The target was a glycerol-3-phosphate cytidylyltransferase from Pseudomonadota, possibly a single domain of it: MTRVLVDMSLTLFHHGHVRLLKKAAELGHVTVALTIDEEIKRVKGFVPPLKFEQRKEIALSIRYVDEVIPCNWLIDESFLDLHKIDLLVHGEDYENSVPDHRTVIFPRTEGISSSLLRNDVFN

The starting binder was a nanobody of 117 residues: QLQLVESGGGLVQAGGSLRLSCTASGSTYVMGWFRQGPGKEREFVASISRSGDITYYVDSVKGRFTISRDNAKNTLYLQMNSLKSEDTAVYYCAALAIVSGRMQVHWGKGTRVTVSS

Backbone model:
């Protein structure tokens, strides 16, 4: 059975995340690599409102998700190998150090992103 | 700065058994074993989750090798049974750990296993 990794932070959850996970589930077993709090702060410059364990609880409630593991912002091939992952899946050009033959890119949900939602709601 | 020290390698006859150990200098998440045979690329052998509940094996060792860990001792094990000449390699310990705020995969220096016929 193909083992698929989907990396995400889930700082602001939306239906685009669900659609991505549904597509990943069509490929096989779905593991969410959930970005740790320290990496979100380092890269995005803010402390996530929900801590890792709360974001993990949300991720595990999604019916397409079989497992959740912690990760850095940047995923590399050693991380995939150590968790026995075949393919990294993401919606757009996310940064990673994984060879192209081990990645699958799905188009993101039209007109939606965590950044767009934050700007519209909080501005 | 995470140190991983492998031990337990050696010379063994085909069909024999050997147990590898890897001691980490600190706490780790997932840990695993990789190997590099003569003239080959390094390949995955087995991995084990932090809790020990989830394990993975490459098909060629499944049923012969058993990975385990003792978190109180920060030690990873690989029990290798029914050894074959194809298992001859340098075995490397790998572990995911946070060091200086960065989560990274760390590697040991390896321990040599030679299986003679």

The site on the target centred on a helix carrying S78, F79, D81, L82 and H83. Beside it lay I36, P70, C71 and N72, with charged residues including R3, E39, R42, D66, E67 and K84 nearby. Numbering runs sequentially along each chain, without an antibody scheme. Each design was compared with the parent sequence, meaning the best one up to that point. All structures and outcomes here were computed, and none was measured in a laboratory.

With V to W at position 30 in place, the binder was predicted to fall far short of the parent sequence. V30 had rested against the target's L82 and H83, whereas the variant could not be placed reliably on the target. The large indole probably had no room there.

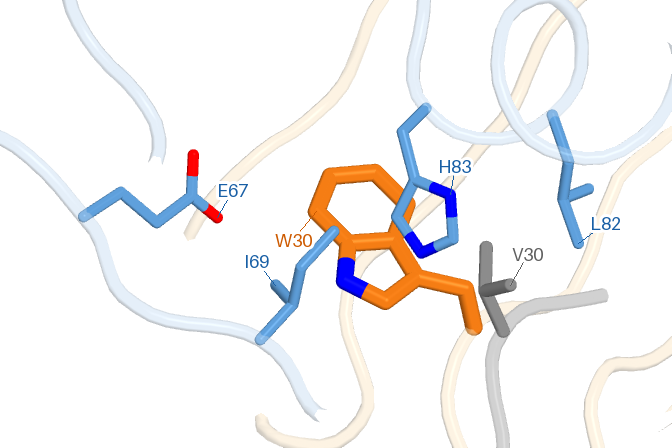
V to W at position 30 beside target E67, I69, L82 and H83, with the old side chain gray, the new one orange and target residues blue. Throughout, dashed lines are the polar contacts of just the one model drawn; the discussion ignores those that don't recur across predictions.

For R to Y at position 102, predicted affinity went sharply down. R102 had formed a salt bridge with target E39, despite the like charge of target R42 close by. Tyrosine cannot supply that charge, which may be why no convincing complex emerged.

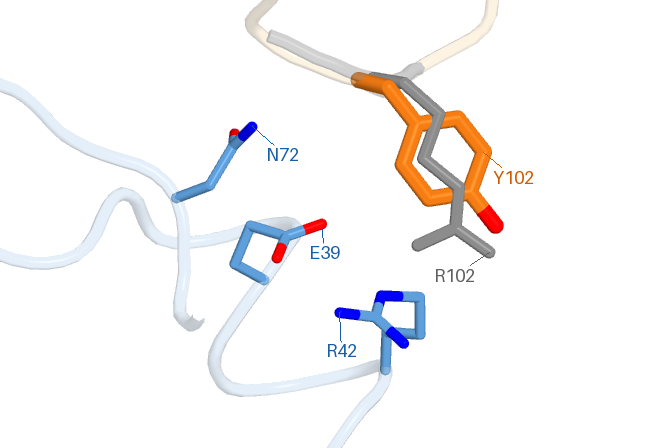
R to Y at position 102, with target E39, R42 and N72.

The design combining A to W at position 94 and L to M at position 96 was expected to bind much less avidly than the parent. A94 had grazed target L82, and L96 had leaned on target F79. The binding geometry became uncertain. Crowding by tryptophan was plausible, but neither substitution was tested alone.

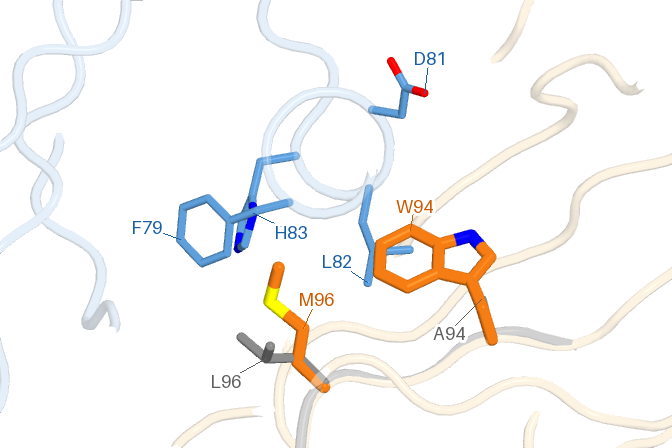
A to W at position 94 and L to M at position 96, overlaid on the parent's pose, with target F79, D81, L82 and H83.

With G to A at position 32, the modelled binder did far worse than the parent. G32 had only brushed target L82, yet adding a methyl group left no dependable binding mode. Glycine may have provided clearance or a backbone shape that alanine could not.

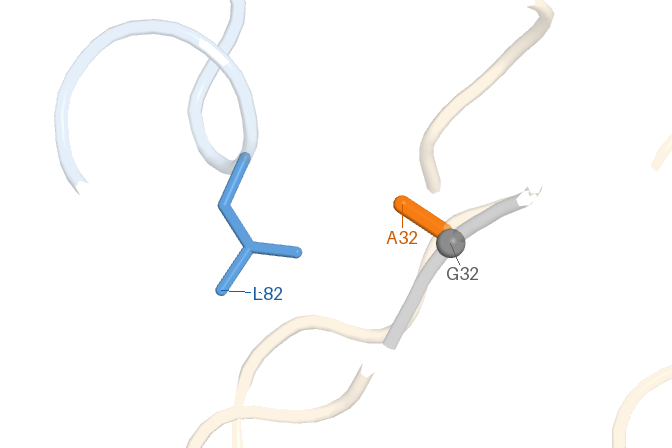
G to A at position 32, with target L82.

For I to L at position 54 together with L to R at position 96, computed affinity dropped steeply, and the binder's placement was unresolved. I54 had scarcely reached target E67, while L96 had lain against target F79. Burying a charge beside that ring could have been costly, though the two substitutions could not be separated.

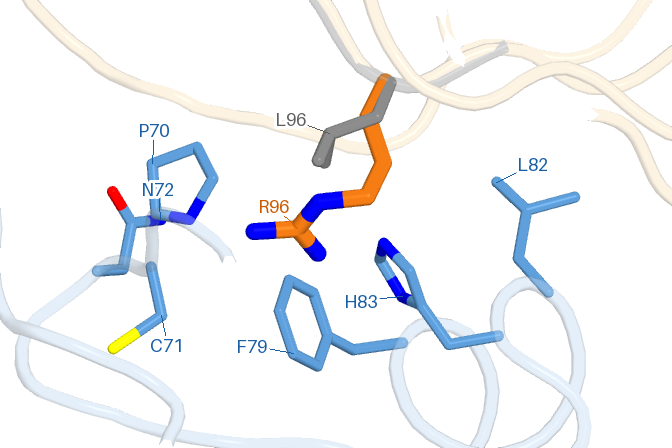
L to R at position 96, overlaid on the parent's pose, with target P70, C71, N72, F79, L82 and H83.

The design with V to L at position 105 was predicted to bind far less avidly than the parent. V105 had fitted against target S78 and L82, and with leucine no trustworthy arrangement appeared. Both residues are hydrophobic, so length or branching was the likely problem.

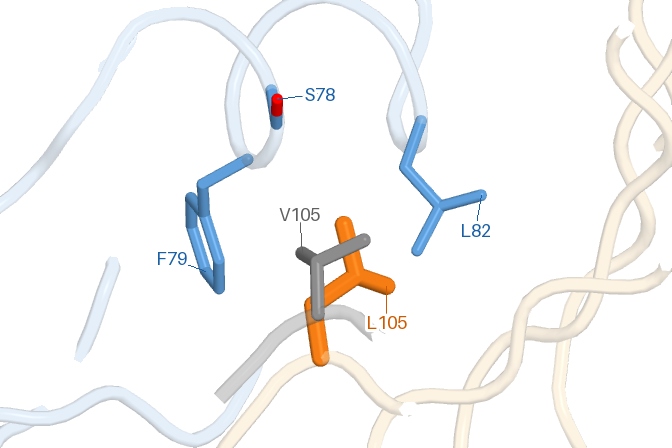
V to L at position 105, with target S78, F79 and L82.

With M to N at position 103, the binder was predicted to underperform the parent by a wide margin. M103 had covered target I36, P70, C71 and N72, with its backbone hydrogen bonded to N72. The variant found no clear position, perhaps because a polar amide suited this largely nonpolar patch poorly.

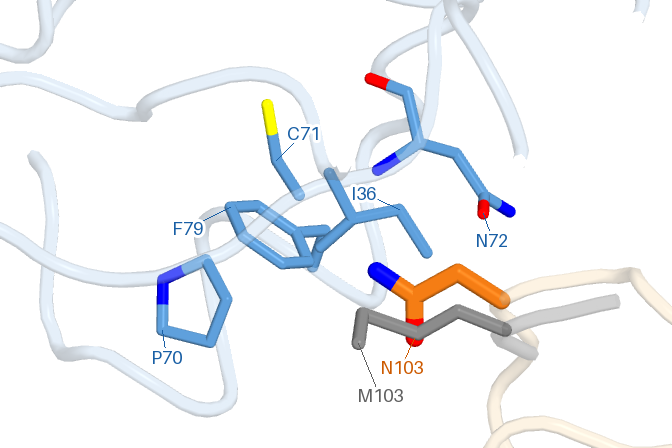
M to N at position 103, overlaid on the parent's pose, with target I36, P70, C71, N72 and F79.

For Q to N at position 104, predicted affinity stayed about level. Q104 had made no lasting contact, and N104 merely skimmed target N72, so shortening the side chain apparently mattered little. The starting sequence remained the parent.

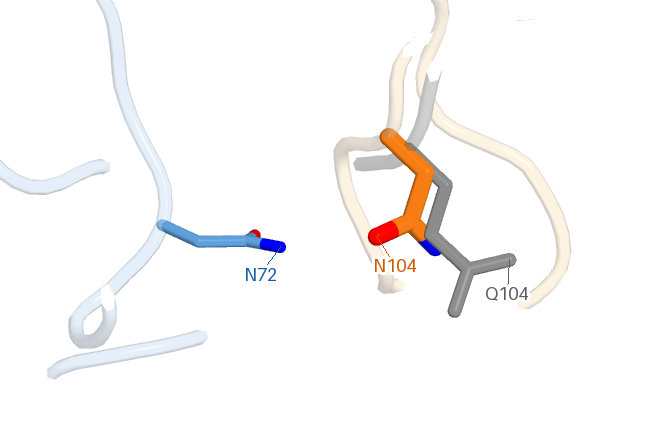
Q to N at position 104, with target N72.

The design with I to R at position 54 was expected to bind more avidly than the parent. Where isoleucine had hardly met target E67, arginine lay against it and formed a salt bridge. A long, positive side chain seemed a better partner for this acidic spot, and R54 was carried forward.

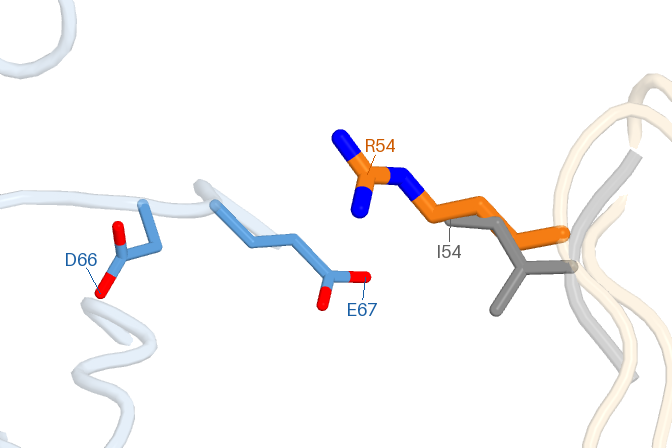
I to R at position 54, with target D66 and E67.

With V to L at position 105 placed in this new parent, the binder was predicted to do worse. Valine's close fit against target S78 and L82 gave way to glancing contact, although the binder's L96 now reached target L82. Leucine had lost in both backgrounds, suggesting that the helix surface favored valine's compact shape.

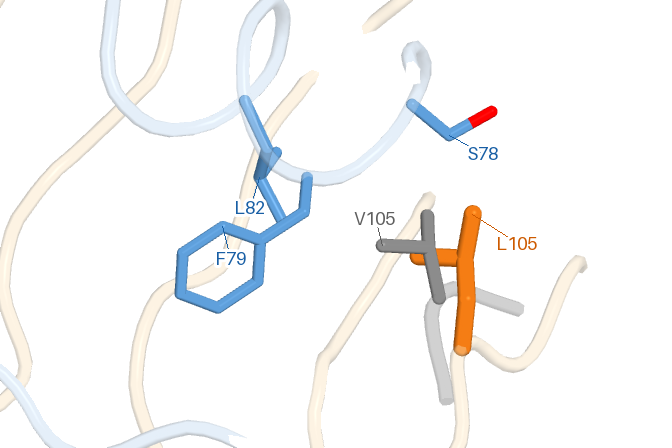
V to L at position 105, with target S78, F79 and L82.

For A to S at position 94, computed affinity went down. Alanine and serine each made only faint contact with target L82, so the contacts did not explain the loss.

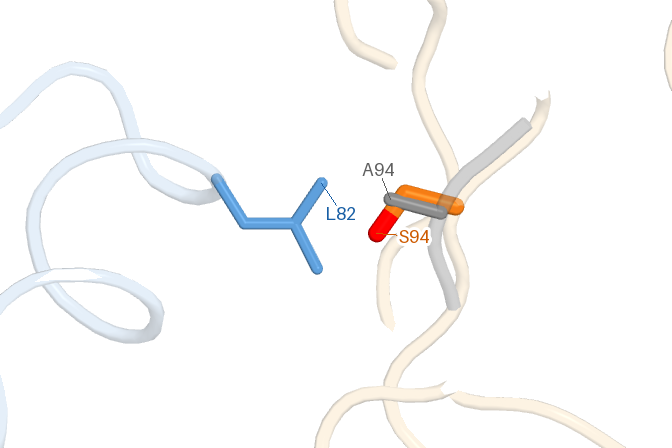
A to S at position 94, with target L82.

The design pairing M to D at position 31 with R to K at position 102 was predicted to bind much less avidly than the parent. M31 had been at the fringe of target L82, and R102 had paired with target E39. The variant gave no reliable complex. Lysine kept the charge but lacked arginine's reach, while aspartate put a charge near a hydrophobic residue, so either could have been responsible.

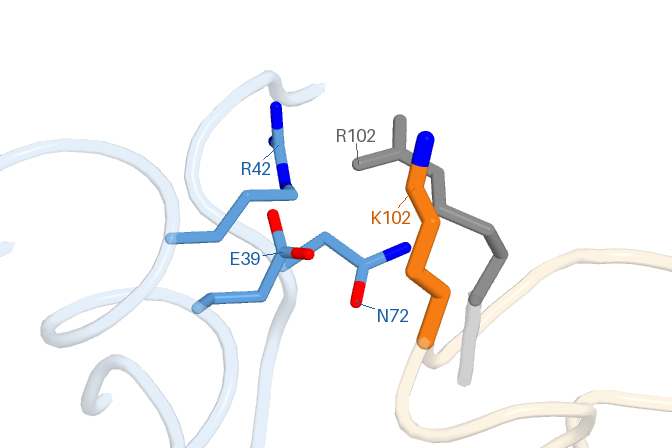
R to K at position 102, with target E39, R42 and N72.

With M to V at position 103, the binder was predicted to outperform the parent by a large margin. Valine kept contact with target I36 and C71 and the backbone hydrogen bond to N72, gave up P70, and settled against N72 and F79. Elsewhere, R54 gained a hydrogen bond to the backbone of target D66, L96 met target H83, and I98 met target I36. The shorter side chain may have let the whole binder sit closer. V103 joined R54 in the parent.

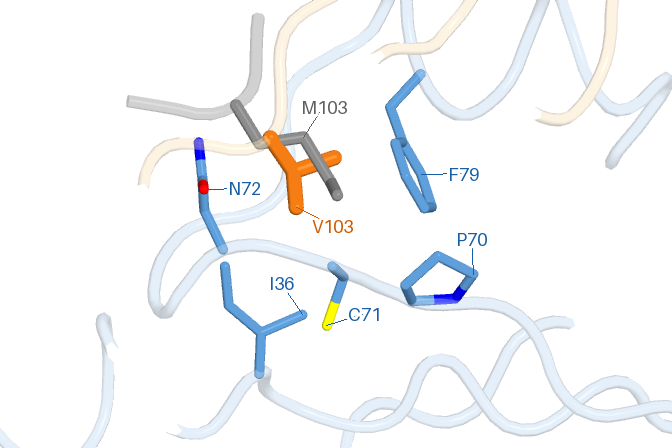
M to V at position 103, with target I36, P70, C71, N72 and F79.

For V to I at position 103, predicted affinity fell sharply. Isoleucine reached target P70 and kept the backbone hydrogen bond, but no longer nestled against target N72 or F79. Y29 also lost target P70, R54 lost its bond to target D66, and L96 lost target H83. The pattern resembled methionine's, as though one extra carbon were enough to undo the closer fit.

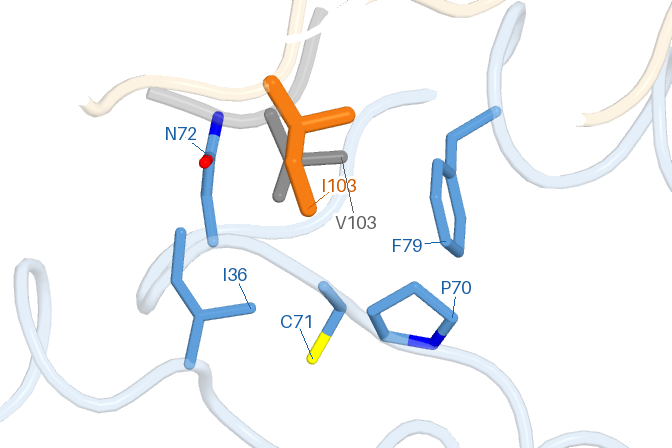
V to I at position 103, with target I36, P70, C71, N72 and F79.

The design with I to L at position 98 was expected to bind less avidly than the parent. Firm contact with target I36 became marginal, and L96 slipped away from target H83. Since these side chains are isomers, the position of the branch probably mattered.

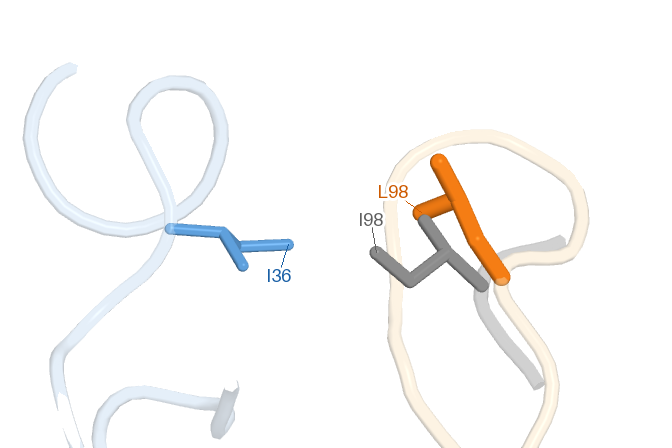
I to L at position 98, with target I36.

With V to T at position 30 and Q to N at position 104 in place, the binder was predicted to outperform the parent. Threonine, similar in shape to valine, stayed against target L82 and H83 and added a hydrogen bond to H83. N104 lightly touched target N72, where glutamine had made no steady contact. Meanwhile, L96 gained target P70, and R54 lost its salt bridge to target E67. The substitution at 104 had been neutral alone in an earlier parent, making T30 the likelier contributor, though it was never isolated. Both were kept.

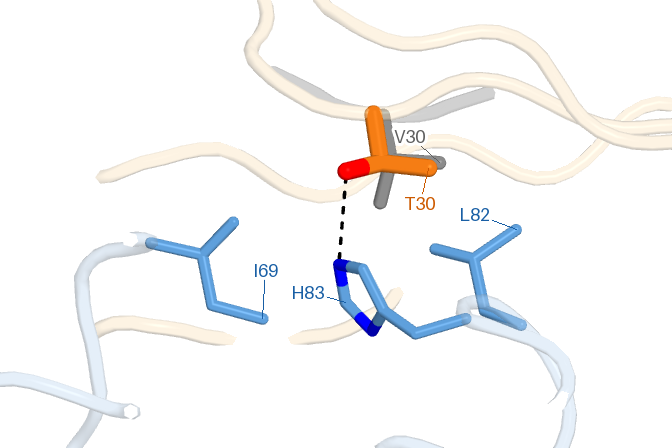
V to T at position 30, with target I69, L82 and H83.

The best design overall carried T30, R54, V103 and N104, and was predicted to bind far better than the start: QLQLVESGGGLVQAGGSLRLSCTASGSTYTMGWFRQGPGKEREFVASISRSGDRTYYVDSVKGRFTISRDNAKNTLYLQMNSLKSEDTAVYYCAALAIVSGRVNVHWGKGTRVTVSS

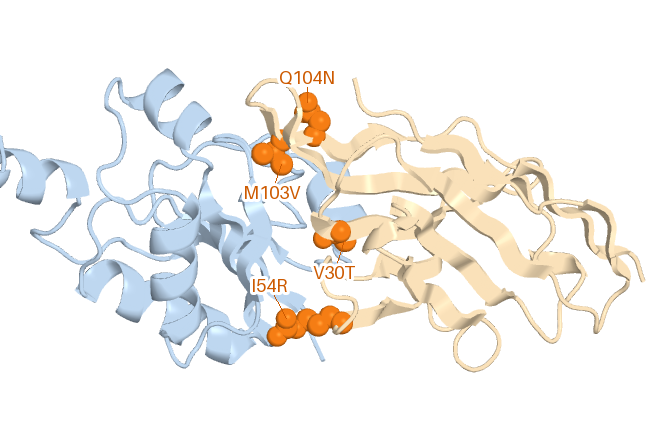
The whole final complex, with the target pale blue, the binder pale orange and side chains that differ from the start as orange spheres.

The predictions favored a binder that fitted closely around the target's F79, L82 and H83, using T30, L96 and V105, with threonine offering both compact shape and a hydrogen bond. Several positions that were never varied also carried the interface: F34 against target D81 and L82, F44 against target K84, Y29 against target P70, S47 bonded to the backbone of target L82, and Y56 bonded to target R3. At the target's I36 patch, the preferred residues were isoleucine at binder position 98 and valine at 103, whose backbone bonded to target N72. Arginine suited the acidic spots, with R102 pairing with target E39, and R54 ending up against target E67 and salt bridged to target D66.

The same predictions argued against extra bulk at binder positions 30, 32, 103 and 105, against polar replacements at 94 and 103, and against giving up the charge at 102. They also counselled care with swaps among valine, isoleucine and leucine, because this site appeared to need a hydrophobic side chain of just the matching length and branching.